Mutational analysis of a minibinder against a Bacillales SHSP domain-containing protein

The target was an SHSP domain-containing protein from Bacillales.

Target sequence: MQDYQHGSQMNEVEKFDEWVKKFFLDPETCALDHQLFSIDIYENDDEYMVEAVLENHDVEDIKVCLSDNELSIIVDEAHKPFIDNKADTTPSQRNIPFPFSICTRRITAEFSNPILVIRIHKFSPGKKAEDINIE

Starting minibinder sequence: MSRRRRNLLRFRLRMINILIRRAEDMIYVLRAEGPEANKEKIEKLERYLAEFRTAKAKIEAELAQ

All structures and mutational effects described here were computed from predicted models of the binding interface, and none was measured.

The first variant, Y48K, was predicted to be strongly deleterious. In the starting binder, Y48 on helix 2 hydrogen-bonded to target D17 and lay against D17 and V20. Lysine could in principle pair with the aspartate, but it offers no ring to cover the neighbouring valine. The variant could not be placed reliably on the target, so its contacts were unknown, and the starting sequence remained the working design.

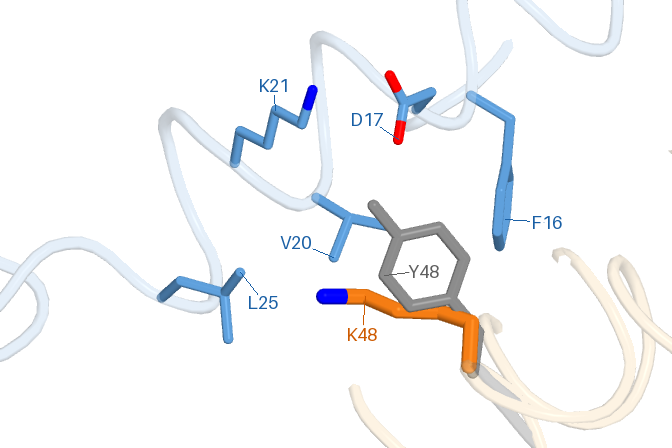
Y48K overlaid on the earlier design's pose near target F16, D17 and V20, with the old side chain in gray, the new one in orange and target residues in blue. These views use one predicted model apiece and draw its polar contacts as dashes; only those that persist from model to model count as bonds in the text.

R14M+M26Y, on helix 1, was also predicted to be strongly deleterious. Binder R14 had formed a salt bridge with target D40 and touched Y42, while binder M26 had rested on target V13 and F16. The pair removed a charge at one site and put a bulky ring in place of a flexible chain at the other. No dependable complex emerged, and the two effects could not be separated.

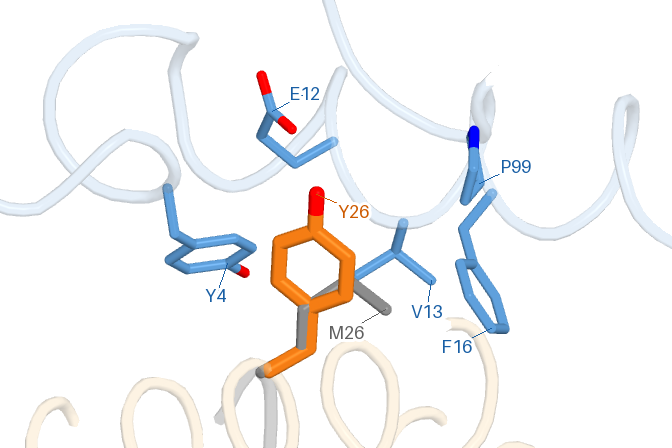
M26Y superimposed on the earlier pose, with target E12, V13 and F16.

The prediction for R22M was deleterious. R22, on binder helix 1, had paired with target E12 and lain against F16 and F100, although it also sat near the like charge of target R105. Methionine retains a long nonpolar chain but has no polar tip for the glutamate. That loss may have mattered, though the variant's binding mode was too uncertain to confirm it.

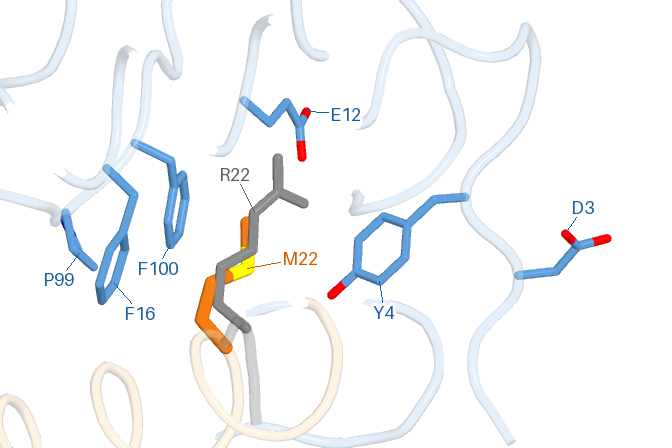
R22M among target E12, F16, P99 and F100.

Combining mutations on both helices, I16L+Y48W was predicted to be deleterious. Binder I16 had contacted target F24, and leucine changed its branching while keeping it hydrophobic. Tryptophan enlarged the ring at binder position 48 and removed the hydroxyl available to target D17. Either change could have disturbed the fit, and the model gave no trustworthy view of the new contacts.

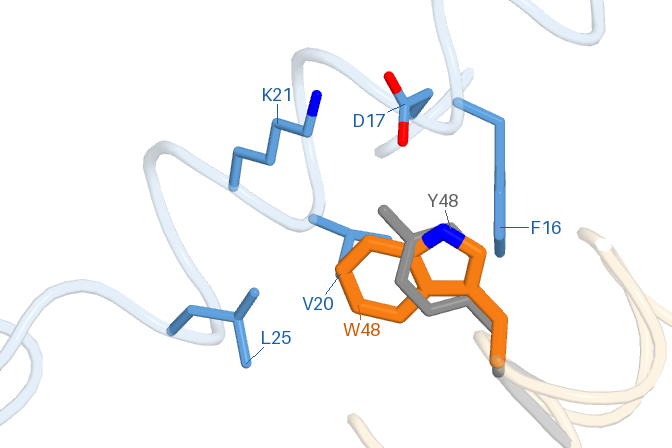
Y48W laid over the earlier pose beside target F16, D17 and V20.

F11D came out as deleterious in the prediction. The ring of binder F11, on helix 1, had leaned on target strand residues D40 and I41. An aspartate there would give up nonpolar contact with the isoleucine and bring a negative charge close to D40. This explanation was inferred from the working design, because the variant had no well-defined placement.

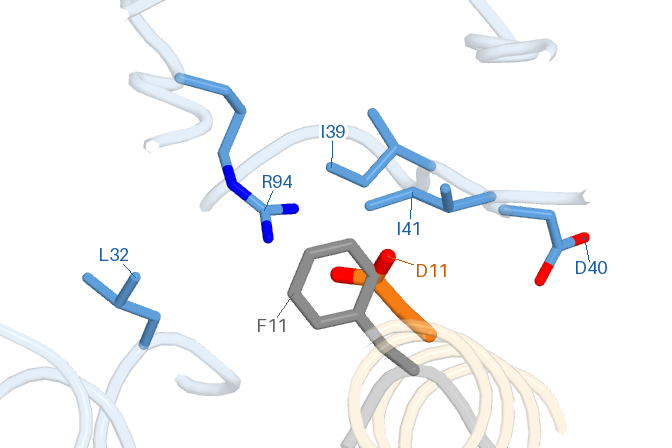
F11D next to target I39, D40, I41 and R94.

The single mutation Y48H was predicted to be deleterious. Histidine keeps a ring and can form hydrogen bonds, but it is shorter and more polar than tyrosine. In this background it may have spanned target D17 and V20 less well, although no reliable geometry was obtained.

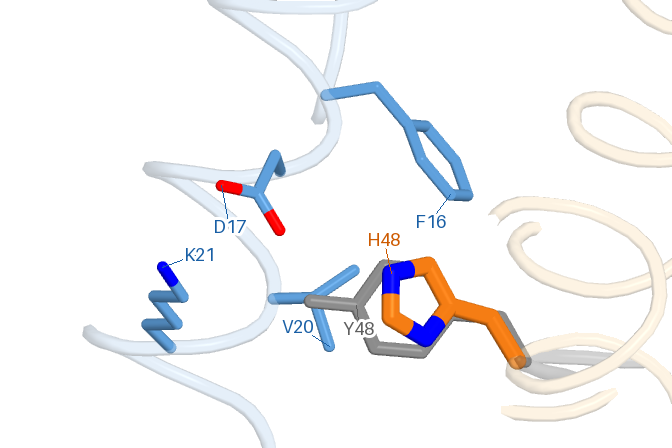
Y48H set on the earlier pose, with target F16, D17, V20 and K21.

For E33L, the predicted effect was again deleterious. Binder E33, on helix 1, had made no persistent contact with the target, and the position of the mutated binder was uncertain. The contacts therefore did not explain the cost of exchanging this charge for a hydrophobic group.

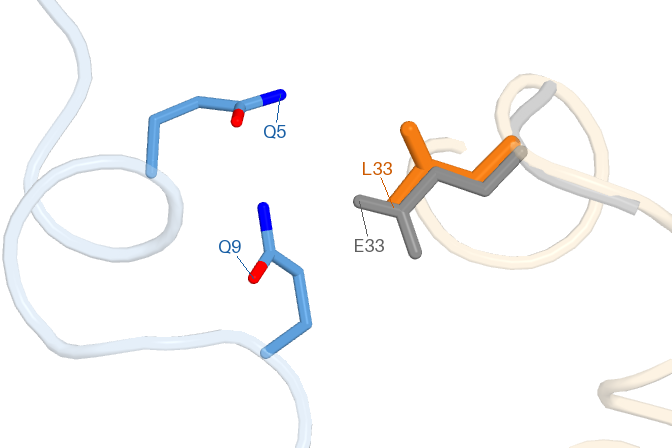
E33L overlaid on the earlier pose near target Q5 and Q9.

F11D+I18L was predicted to be deleterious as well. Binder I18, on helix 1, had sat against I41, E43 and Y48 of the target, and leucine offered the same volume in a different shape. The complex could not be modelled with confidence. Since F11D had been deleterious alone, the result showed only that I18L did not rescue it.

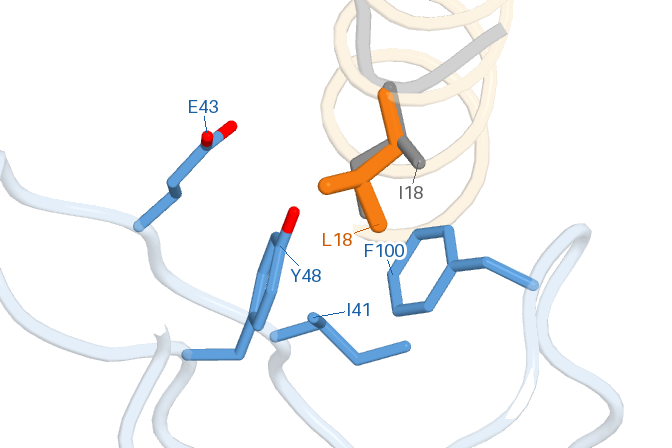
I18L with target I41, E43, Y48 and F100.

L19Y had a strongly deleterious predicted effect. Binder L19, in the middle of helix 1, had pointed into a hydrophobic cluster formed by target F16, W19, F24 and P99. Tyrosine probably needed more room than the cluster allowed, and its hydroxyl may have lacked a partner. No credible docked structure was available to check either idea.

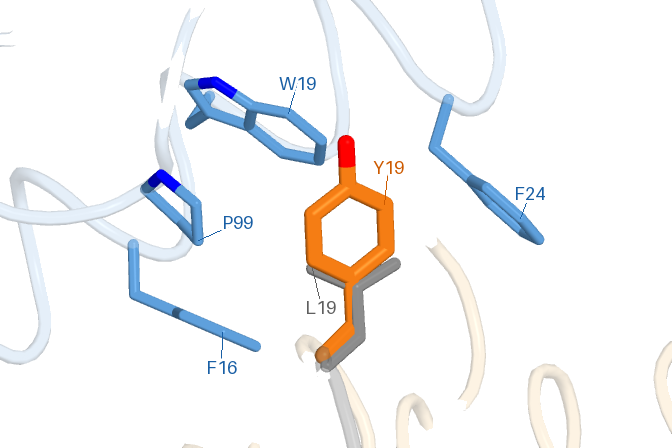
L19Y superimposed on the earlier pose among target F16, W19, F24 and P99.

The double charge reversal R22E+K41E was predicted to be strongly deleterious. Glutamate at binder position 22 would face target E12 with a like charge where there had been a salt bridge. Binder K41, on helix 2, had touched target M10 and V13 without forming an ion pair. Repulsion from E12 was a plausible cause, but the mutations were not tested apart and the variant's orientation was unresolved.

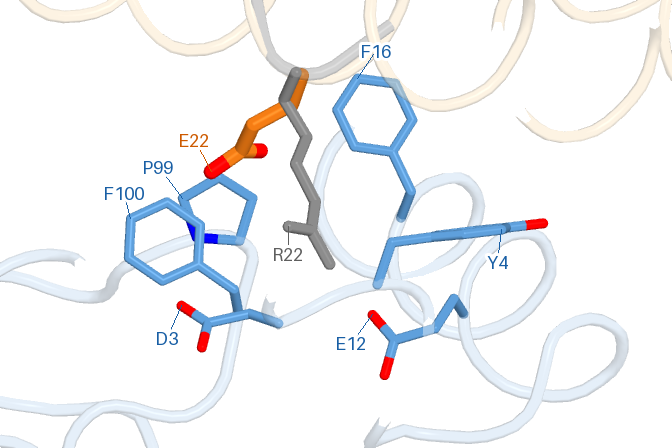
R22E laid over the earlier pose beside target E12, F16 and F100.

R22Y+R31K was predicted to be neutral. Binder Y22 replaced the salt bridge to target E12 with a hydrogen bond and kept the contacts with F16 and F100, without placing a positive charge near target R105. Unlike methionine, tyrosine appeared to serve both the polar and the aromatic parts of this site. Binder position 31 made no lasting target contact with either side chain. The variant was not adopted, so the working design was still the starting sequence.

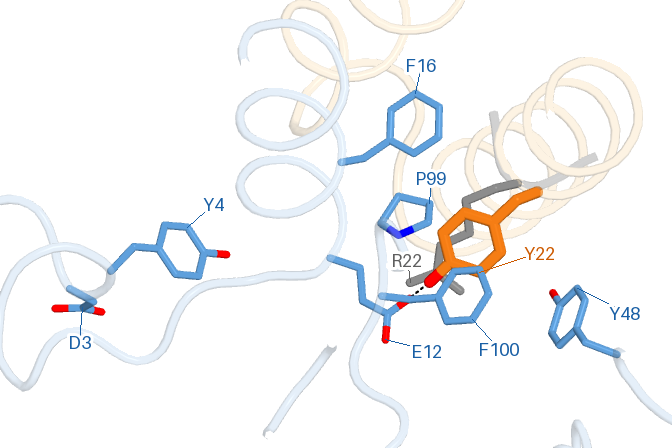
R22Y among target E12, F16, P99 and F100.

With L19Y+Y48M, the prediction was strongly deleterious. The variant put tyrosine at the binder site facing target F16 and W19, and removed the ring and hydroxyl that had faced target D17 and V20. It yielded no reliable complex. L19Y alone had been similarly damaging, so little could be concluded about methionine at position 48.

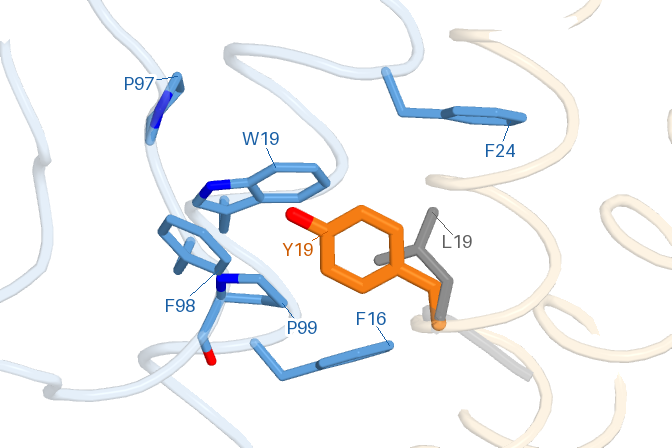
L19Y set on the earlier pose, with target F16, W19, F24 and P99.

R14S+R22Y was predicted to be beneficial and became the working design. Binder S14 gave up the arginine's contacts with target D40 and Y42, and instead lay against target I41 and hydrogen-bonded to its backbone. Binder R10 took over the salt bridge to D40, and binder Y22 again engaged target E12, F16 and F100. Elsewhere, binder F11 gained contact with target I96, while target E43 lost its contact with binder I18 and its salt bridge to binder R21.

The small serine may have let helix 1 settle closer to the target strand. The neutral result for R22Y+R31K was consistent with a role for R14S, but serine was never tested alone and the gain belonged to the pair.

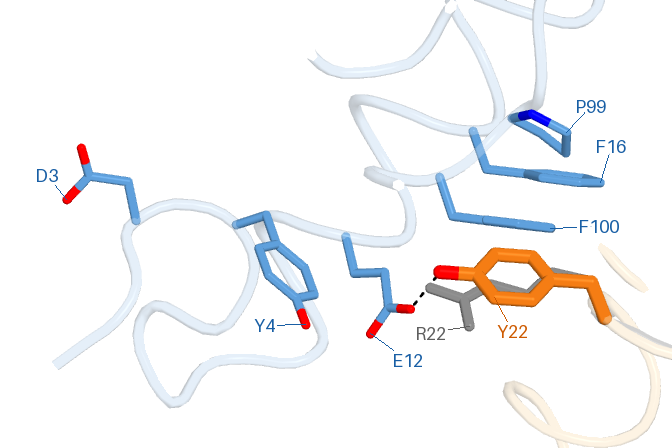
R22Y next to target Y4, E12, F16, P99 and F100.

On this new background, K41D was predicted to be beneficial and was carried forward. The shorter binder D41 kept the contact with target V13 but no longer reached M10, and the hydrogen bond from binder S14 to the target I41 backbone was lost. These changes did not account for the gain. Aspartate often stabilizes the beginning of a helix, so an effect within the binder was one possibility.

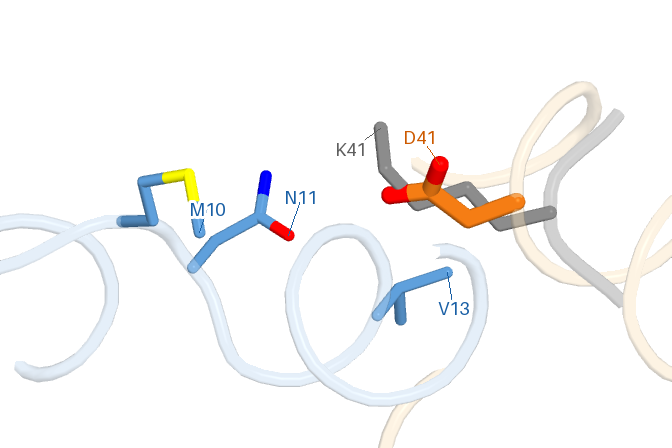
K41D beside target M10, N11 and V13.

L19A was predicted to be strongly beneficial and joined the working design. Binder A19 still touched target F16 and W19 but no longer reached F24 or P99. Binder Y22 now contacted target P99, and binder S14 recovered its hydrogen bond to the backbone of target I41. Together with the poor results for tyrosine, this suggested that space at position 19 was tight. A methyl group may have allowed the whole helix to seat better, outweighing the contacts that leucine had made.

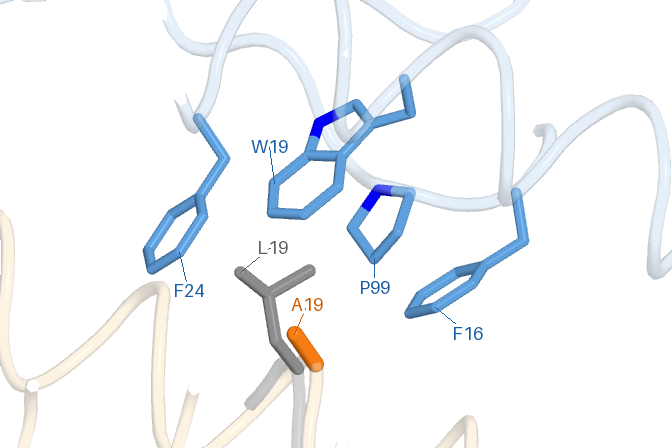
L19A among target F16, W19, F24 and P99.

The prediction for F11Y+Y48H was beneficial, and both mutations were retained. Binder Y11 preserved the contacts that phenylalanine had by then made with target I39, I41 and I96, and added C30 and H34. Binder H48 kept the hydrogen bond to target D17 and the contacts with F16 and V20, though it no longer packed against D17. Binder R12 also gained a hydrogen bond to the backbone of target F23, and binder M15 gained contacts with target I41 and F98.

Y48H alone had been deleterious in the starting sequence. The wider reach of Y11 may have outweighed that cost, or the intervening mutations may have made histidine acceptable. The variant did not distinguish between these explanations.

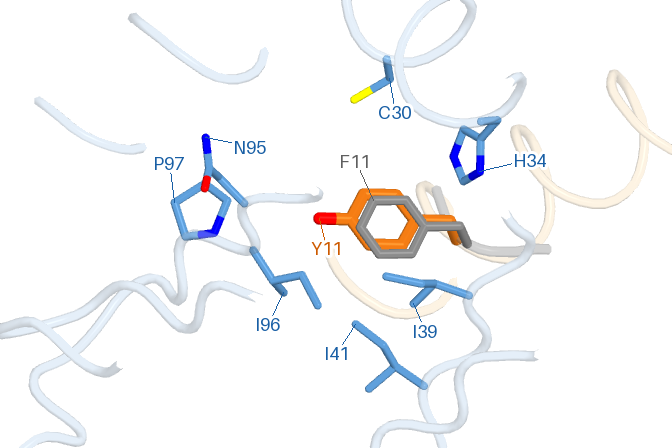
F11Y with target C30, H34, I39, I41 and I96.

The best design overall was F11Y+R14S+L19A+R22Y+K41D+Y48H. Together these mutations were predicted to be strongly beneficial relative to the start, and the interface was modelled with confidence.

Final minibinder sequence: MSRRRRNLLRYRLSMINIAIRYAEDMIYVLRAEGPEANKEDIEKLERHLAEFRTAKAKIEAELAQ

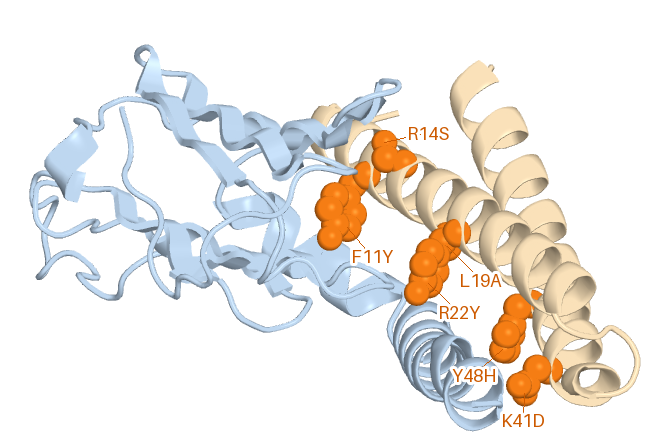
The whole final complex, with the target in pale blue, the binder in pale orange and side chains that differ from the start as orange spheres.

Overall, the predictions favored a binder that covered the target's hydrophobic helical face, made up of V13, F16, W19, V20, F23 and F24, with nonpolar side chains. Binder M15, I16, A19, A23, M26, L45 and F52 supplied much of that surface, while I18 met target Y48, P99 and F100. Size mattered most clearly at binder position 19, where alanine was strongly preferred to leucine. Position 11 suited an aromatic ring reaching target I39, I41 and I96, and position 22 suited tyrosine or arginine, which could lie against target F16 and F100 while offering a polar group to E12.

Around this core, the favored design had a small serine at binder position 14 against the target I41 backbone, binder R10 and R21 paired with target D40 and E43, and aspartate in place of lysine at binder position 41. Binder position 48 held a ring able to hydrogen-bond to target D17, with histidine succeeding only in company with other mutations. The predictions argued against tyrosine at binder position 19, aspartate at 11, methionine at 22, lysine at 48 and leucine at 33, and, less directly, against a negative charge facing target E12.